Designing a minibinder against a terminase small subunit

A protein surface that mixes hydrocarbon with charge poses a double problem: a binder must shield the nonpolar groups from water while leaving each charged group either solvated or paired. The site considered here, on the terminase small subunit from Staphylococcaceae, is such a surface, made of helices and adjoining loops. All structures and binding outcomes below come from computation, and none has been measured.

The target sequence: MALTGKQERFVQDLVKGSSQRQAYINAGYSSKDKSDNYLDSKASQLFKKDKVRERYNALTSELQNDALWTREQAINEYLSMKDRAKKEIDSKGIKMANMTMYLKCIESLNKLCFEHDLKQAKLEAEINHLKKKVETMDKVDNENNSELANALIKLAGGHIYD

The starting minibinder, of 81 residues: SDPDFRVRLDAASKSGKKVKAEMEFKDGILFVTADGRSASRKVEPEYAETYKQLFLKILMKMIKRLKKGGLKYAKITYEPQ

Folding the sequences together gives this model.
Amino acid sequence: MALTGKQERFVQDLVKGSSQRQAYINAGYSSKDKSDNYLDSKASQLFKKDKVRERYNALTSELQNDALWTREQAINEYLSMKDRAKKEIDSKGIKMANMTMYLKCIESLNKLCFEHDLKQAKLEAEINHLKKKVETMDKVDNENNSELANALIKLAGGHIYD
Amino acid sequence: SDPDFRVRLDAASKSGKKVKAEMEFKDGILFVTADGRSASRKVEPEYAETYKQLFLKILMKMIKRLKKGGLKYAKITYEPQ
Repeated sequence: MALTGKQERFVQDLVKGSSQRQAYINAGYSSKDKSDNYLDSKASQLFKKDKVRERYNALTSELQNDALWTREQAINEYLSMKDRAKKEIDSKGIKMANMTMYLKCIESLNKLCFEHDLKQAKLEAEINHLKKKVETMDKVDNENNSELANALIKLAGGHIYD
Repeated sequence: SDPDFRVRLDAASKSGKKVKAEMEFKDGILFVTADGRSASRKVEPEYAETYKQLFLKILMKMIKRLKKGGLKYAKITYEPQ
């Protein structure tokens, strides 16, 4: 079952560094005339829900990867080392160490570019598939919007439950 | 930032069918709600307009389906941020 709107906002605020209490308030849960102890308890209970905790862990893992080591940073480091190895090859000739370093940098750069292109191609395929599915929904002769609501949730990568 | 936005639909037919949906793109995160369900994902800013247009297209189809029962109201709200 997908998170509710309030649950998702709660998790997003936690990921940004808000306290559990503040994230609970910011998500729109009732906080007027409530004690700090009440709010802390409710926020803690909300975070202990399996789906909420799982979402928080997934988002935190993604952000840590982005913040610590980016694709662009890795490419720049490999380009720098590649150039240094090439300069040594050009000045001192081919040796096992400088050729090995040069070829490993080239291999790593090719892998990073391929992985990026594959990720983008997968995203484009998902978008095109959804566009196609939505276009066929014009043939439905009723007021039921559940399929279209499912399509909206899928835009954000949501899992559809019965 | 220029790509940040929120789009919301609140609509109903005379037959009693209702639709509420929202998309928000903020700080690289696409957030969607539809009839009490929600999801989010990280989206590169260069794709924000693509997602917005597809969301709007789906909203228009939802309104078209509601019209089959007689449209009571349909309100789309757009907020650039």

Each variant is made from the best design so far, initially this starting sequence.

Variant 1. For E24D, F55M and M62T, the predicted change in binding is a decrease. In the starting binder, helix residue Phe55 lies against target Leu152 and Leu155, Met62 covers target Asn145, Leu148, Ala149 and Leu152, and Glu24 pairs with target Arg9. The variant cannot be placed reliably. Shrinking two nonpolar side chains plausibly loosens the fit, but no substitution is tested alone.

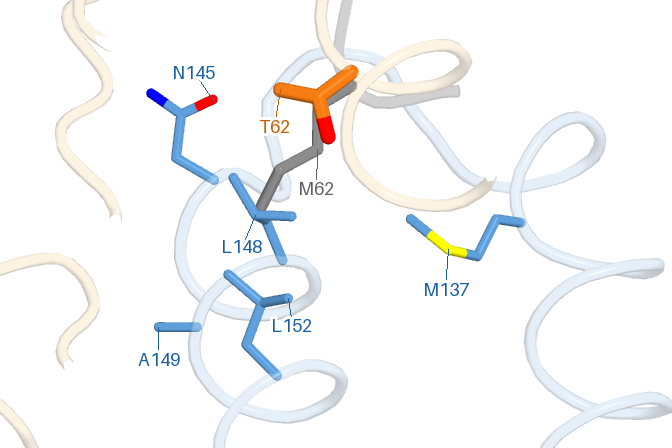
M62T near target Asn145, Leu148 and Leu152, with the old side chain gray, the new one orange and target residues blue. Only one of the repeated predictions is pictured each time, with dashes for its possible hydrogen bonds; the text follows the consensus of the predictions, so the two can differ.

Variant 2. The I58L, R65K variant seems, in the prediction, to bind less strongly than the best design so far. Binder Ile58 had fitted among target Val134, Leu148, Ala151 and Leu152, while binder Arg65 bonded to the backbone of target Met137 and Asn144 and paired with Glu147. No dependable complex emerges. Both substitutions preserve chemical class, which suggests that shape matters at one or both positions.

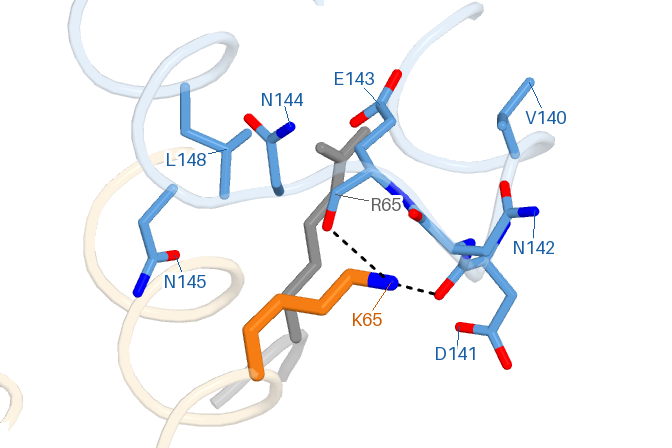
R65K beside target Val140, Glu143, Asn144 and Leu148.

Variant 3. The binder bearing R37K and L66K is predicted to engage the target less tightly. Its Arg37, on strand 4, had hydrogen-bonded to target Asn150 and rested on Ile153, whereas its Leu66 only grazed target Glu143 and Asn145. The new arrangement is uncertain, so a lost hydrogen bond or an awkward new charge remains conjecture.

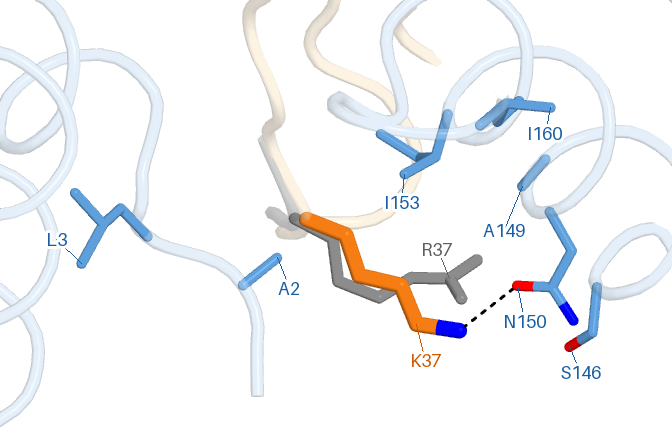
R37K near target Asn150, Ile153 and Ile160.

Variant 4. For A39W and Y47L, computed binding is essentially unchanged. Binder Ala39 touched only target Ala156, and tryptophan also reaches Ala2, Arg55, Gly157 and Gly158. Binder Leu47 keeps the contact with target Leu123 but, lacking a hydroxyl, loses the hydrogen bond to Gln120. Gain and loss may cancel, and neither substitution is kept.

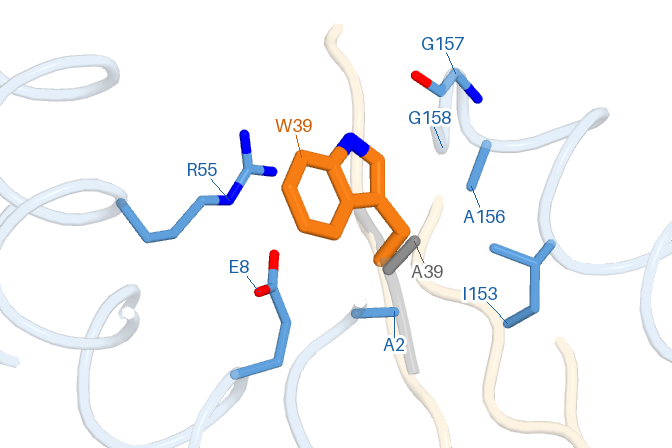
A39W among target Arg55, Ala156, Gly157 and Gly158.

Variant 5. The A39V, R41K, Y47Q, L66P variant is expected to bind far less strongly than the best design so far. Binder Ala39 and Arg41 had met target Ala156, with the arginine also pairing with Glu126, and binder Tyr47 lay on target Gln120 and Leu123. No credible placement is found. Proline lacks a backbone amide hydrogen and may disrupt the binder helix, although the other substitutions could contribute.

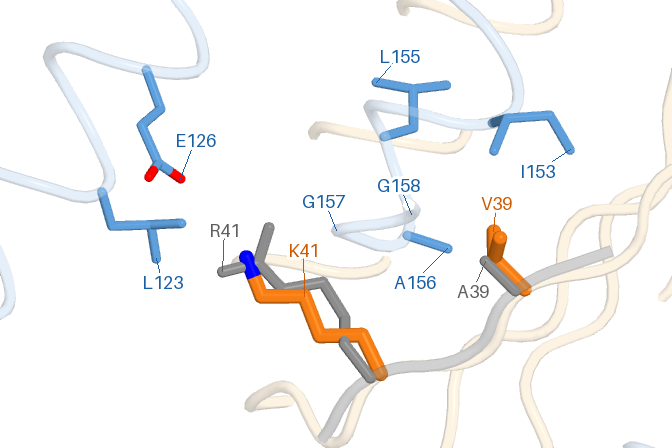
R41K and A39V laid onto the earlier design's pose, near target Glu126, Ile153 and Ala156.

Variant 6. The binder bearing E22D and S38H engages the target about as tightly, by prediction, as the best design so far. Shortening binder Glu22 removes its salt bridge to target Arg9. Binder position 38 exchanges a backbone hydrogen bond with target Leu3 for one with Tyr161, and the histidine leans on Tyr161 and Asp162. This apparently even trade is not carried forward.

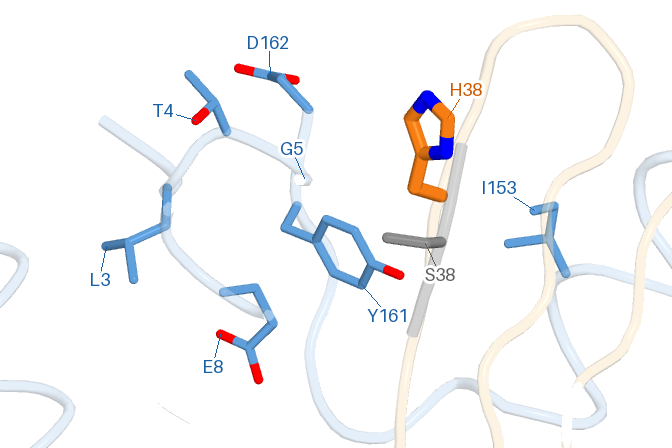
S38H with target Leu3, Thr4, Tyr161 and Asp162.

Variant 7. For A34V and K61L, the predicted change in binding is an increase. Binder Val34, on strand 3, brings more hydrocarbon to the same target residues, Ala149, Leu152 and Ile153. Binder Leu61 gives up lysine's salt bridges to target Glu135 and Asp138 and sits against Asp138 and Leu148. Nonpolar burial may be worth more here than ion pairs that compete with water. Both substitutions are kept.

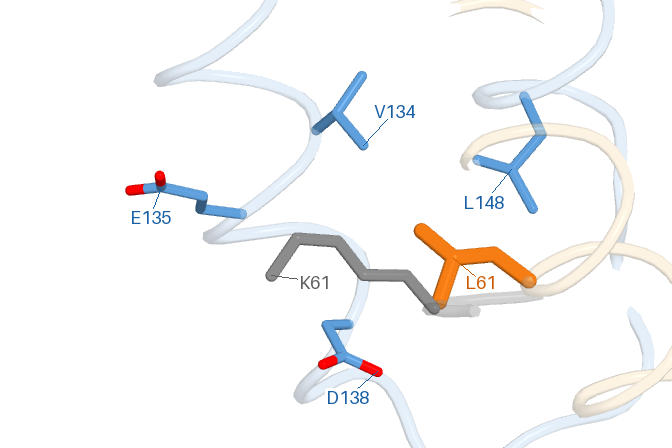
K61L beside target Val134, Glu135, Asp138 and Leu148.

Variant 8. The R41K, E44P variant seems, as modelled, to bind more strongly than the best design so far. Binder Lys41 lacks arginine's salt bridge to target Glu126 in this model, but hydrogen-bonds to the backbone of Leu155 and stays against Ala156. Binder Glu44 had no lasting partner, whereas proline meets target Leu123 and may stiffen its own loop. Both are kept, and R41K alone now looks an unlikely explanation for variant 5.

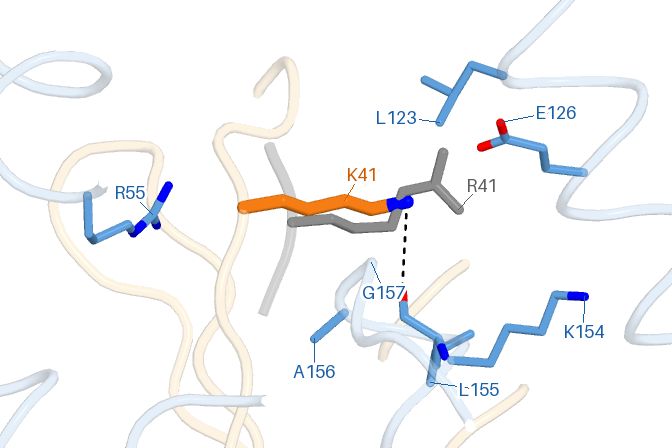
R41K near target Glu126, Leu155 and Ala156.

Variant 9. The binder bearing G36S and E46D is predicted to hold the target about as tightly as the best design so far. Its loop residue Gly36 only brushed target Thr4, and neither Ser36 nor either acid at position 46 makes a persistent contact. Little changes at the interface, and neither substitution is retained.

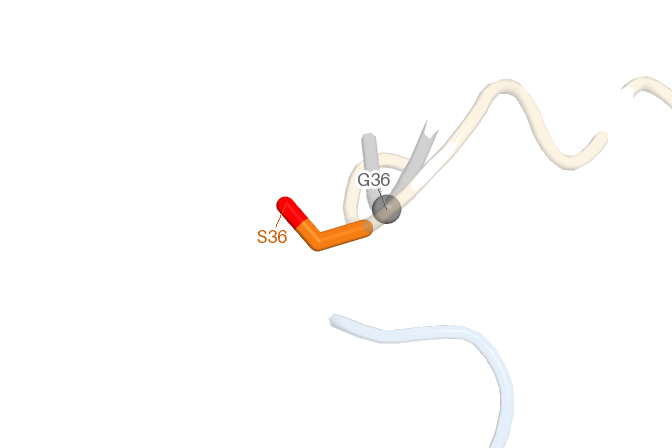
G36S, with no target residue close enough to be drawn.

Variant 10. For E24Q and R65M, computed binding decreases. Neutral Gln24 in the binder loses the salt bridge to target Arg9. Binder Met65 still touches target Glu143 and Asn145, but forfeits arginine's backbone hydrogen bonds and its pairing with Glu147. Polar contacts appear to be lost with too little in return.

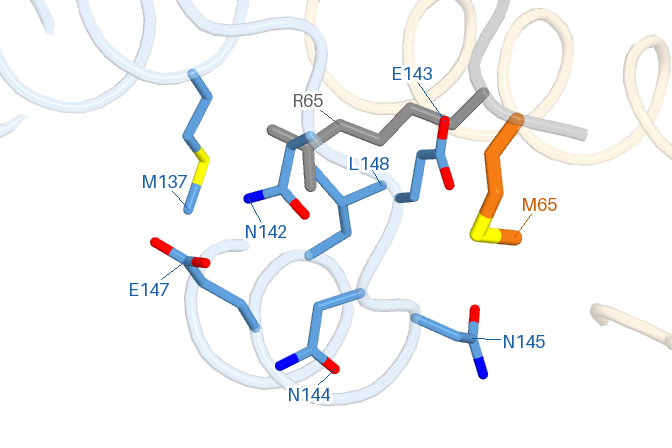
R65M near target Glu143, Asn145 and Glu147.

Variant 11. The R37V, T50V, R65S, L66Y variant is expected to bind more strongly than the best design so far. Binder Val37 trades a hydrogen bond to target Asn150 for contact with Ile160 while remaining on Ile153, and binder Val50 offers target Ile127 a wholly nonpolar neighbour. Binder Ser65 retains only target Glu143, but Tyr66 now packs against and hydrogen-bonds to target Asn145. The arginine at 65 is thus dispensable in this combination, perhaps because the other changes compensate. All four are kept.

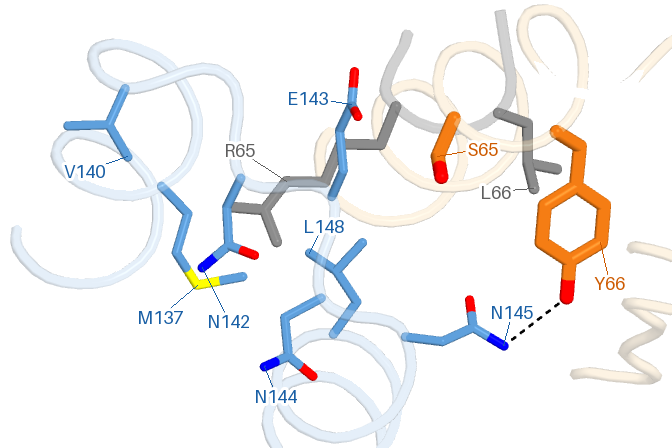
R65S and L66Y beside target Glu143, Asn145 and Leu148.

Variant 12. The binder bearing M23E and E24D is predicted to engage the target far less tightly. Its Met23, on strand 2, had rested on target Leu155, while its Glu24 no longer had a regular partner. The complex cannot be modelled with confidence. The cost of burying a carboxylate beside leucine is the likelier cause.

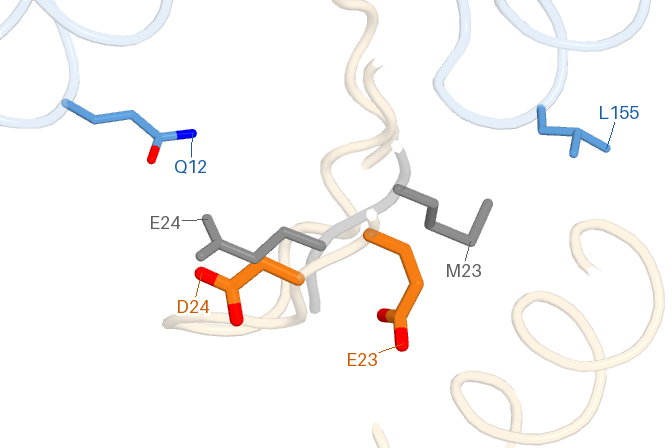
M23E and E24D laid onto the earlier design's pose, with target Gln12 and Leu155.

Variant 13. For A12V, F31K and L59A, the predicted change in binding is an increase. Binder position 12 has no stable target contact before or after, Lys31 abandons phenylalanine's contacts with target Glu8 and Arg9, and Ala59 largely withdraws from target Leu152. These local changes do not explain the gain. Elsewhere, binder Val34, Asp35 and Met62 gain contacts with target Ile160, Tyr161 and Leu152, respectively, suggesting a small resettling. All three substitutions are kept.

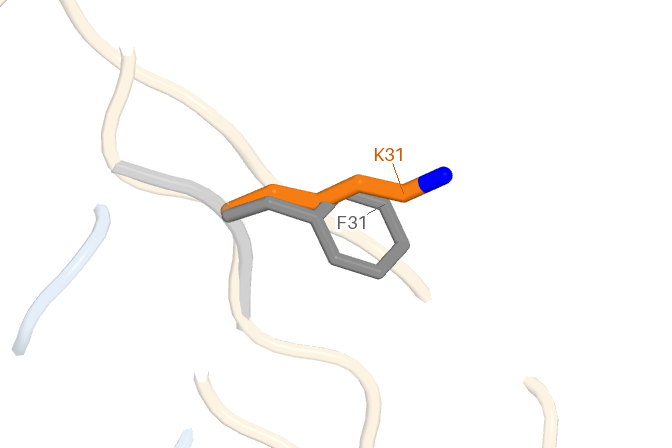
F31K, with the old binder laid onto the new pose and no target residue near enough to be drawn.

Variant 14. The L30A, V32R, I58V, K68A variant seems, by computation, to bind far less strongly than the best design so far. Binder Leu30 and Val32 had covered target Ala156, binder Ile58 nestled among target Val134, Leu148, Leu152 and Leu155, and binder Lys68 paired with target Glu143. No trustworthy arrangement results. Trimming nonpolar side chains while inserting a charge among them probably spoils the core of the interface.

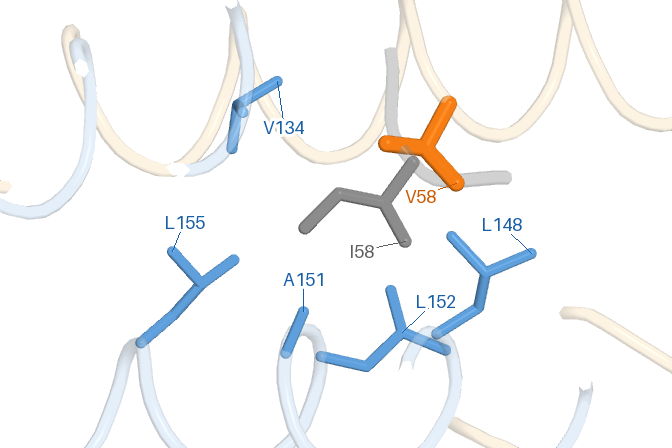
I58V laid onto the earlier design's pose, among target Val134, Leu148, Leu152 and Leu155.

Variant 15. The binder bearing A39I, K64H and K68H is predicted to engage the target far less tightly, and it sits differently. Its Lys64 and Lys68 had paired with target Asp141 and Glu143, but the mostly neutral histidines lie instead by target His116. Binder position 39 moves from target Ile153 and Ala156 to Leu148. Lost charge pairing, a poorly fitting branched side chain at 39, or both may drive the shift.

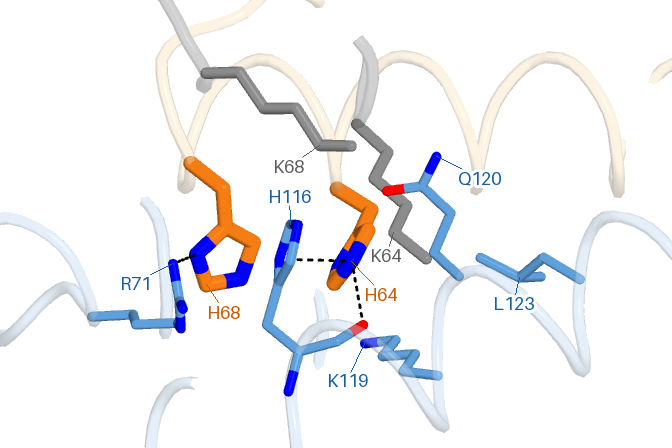
K64H and K68H, with the old binder laid onto the new pose, near target Arg71, His116 and Gln120.

Variant 16. For K17R, K57N, A59K and E79S, computed binding shows a large decrease. Binder Lys57 had stretched along target Val134 and Asp138. Binder Ala59 and Lys17 only skimmed target Leu152 and Glu143, respectively, and binder Glu79 had no steady partner. With no reliable structure, one can only infer that asparagine is too short at 57 or that lysine at 59 brings charge into nonpolar surroundings.

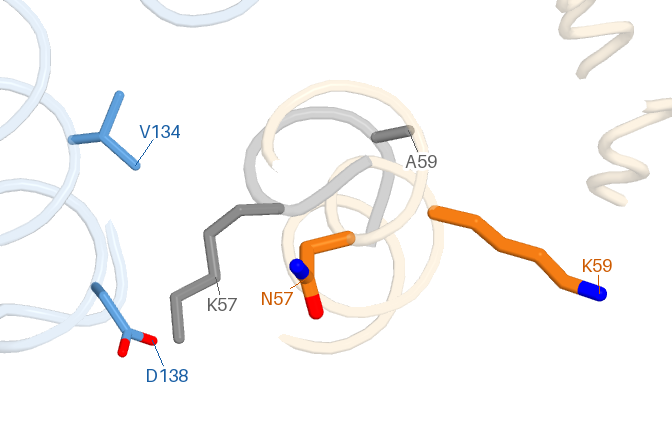
K57N and A59K laid onto the earlier design's pose, with target Val134 and Asp138.

The best design overall is variant 13, which carries A12V, F31K, A34V, R37V, R41K, E44P, T50V, L59A, K61L, R65S and L66Y. It is predicted to bind far better than the start, and its interface is modelled with confidence.

Its sequence: SDPDFRVRLDAVSKSGKKVKAEMEFKDGILKVTVDGVSASKKVPPEYAEVYKQLFLKIAMLMIKSYKKGGLKYAKITYEPQ

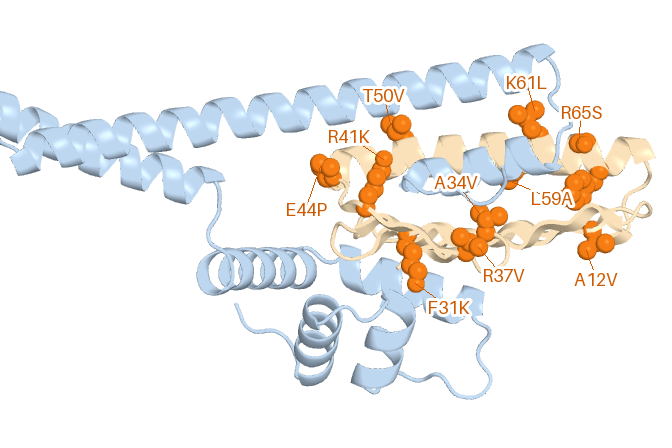
The whole final complex, with the target pale blue, the binder pale orange and side chains that differ from the start as orange spheres.

The predictions favor a continuous nonpolar surface over target Leu148, Leu152, Ile153, Leu155, Ala156 and Ile160. The binder supplies it through Leu54, Phe55, Ile58, Leu61 and Met62 on its helix, and Met23, Leu30, Val32, Val34, Val37 and Ala39 on its strands. The rings of binder Pro44, Tyr47 and Tyr51 extend the cover to target Leu123 and Ile127.

At the rim, the predictions favor matched polar groups. In the final model, binder Lys41, Lys64 and Lys68 pair with target Glu126, Asp141 and Glu143, while binder Tyr66 and Asp35 hydrogen-bond to target Asn145 and Tyr161. They disfavor variants that put charge at binder positions 23, 32 or 59, reshape Ile58, shrink Phe55 and Met62, place proline at 66, or remove the lysines at 64 and 68. Because every variant combines substitutions, each of these warnings is an inference.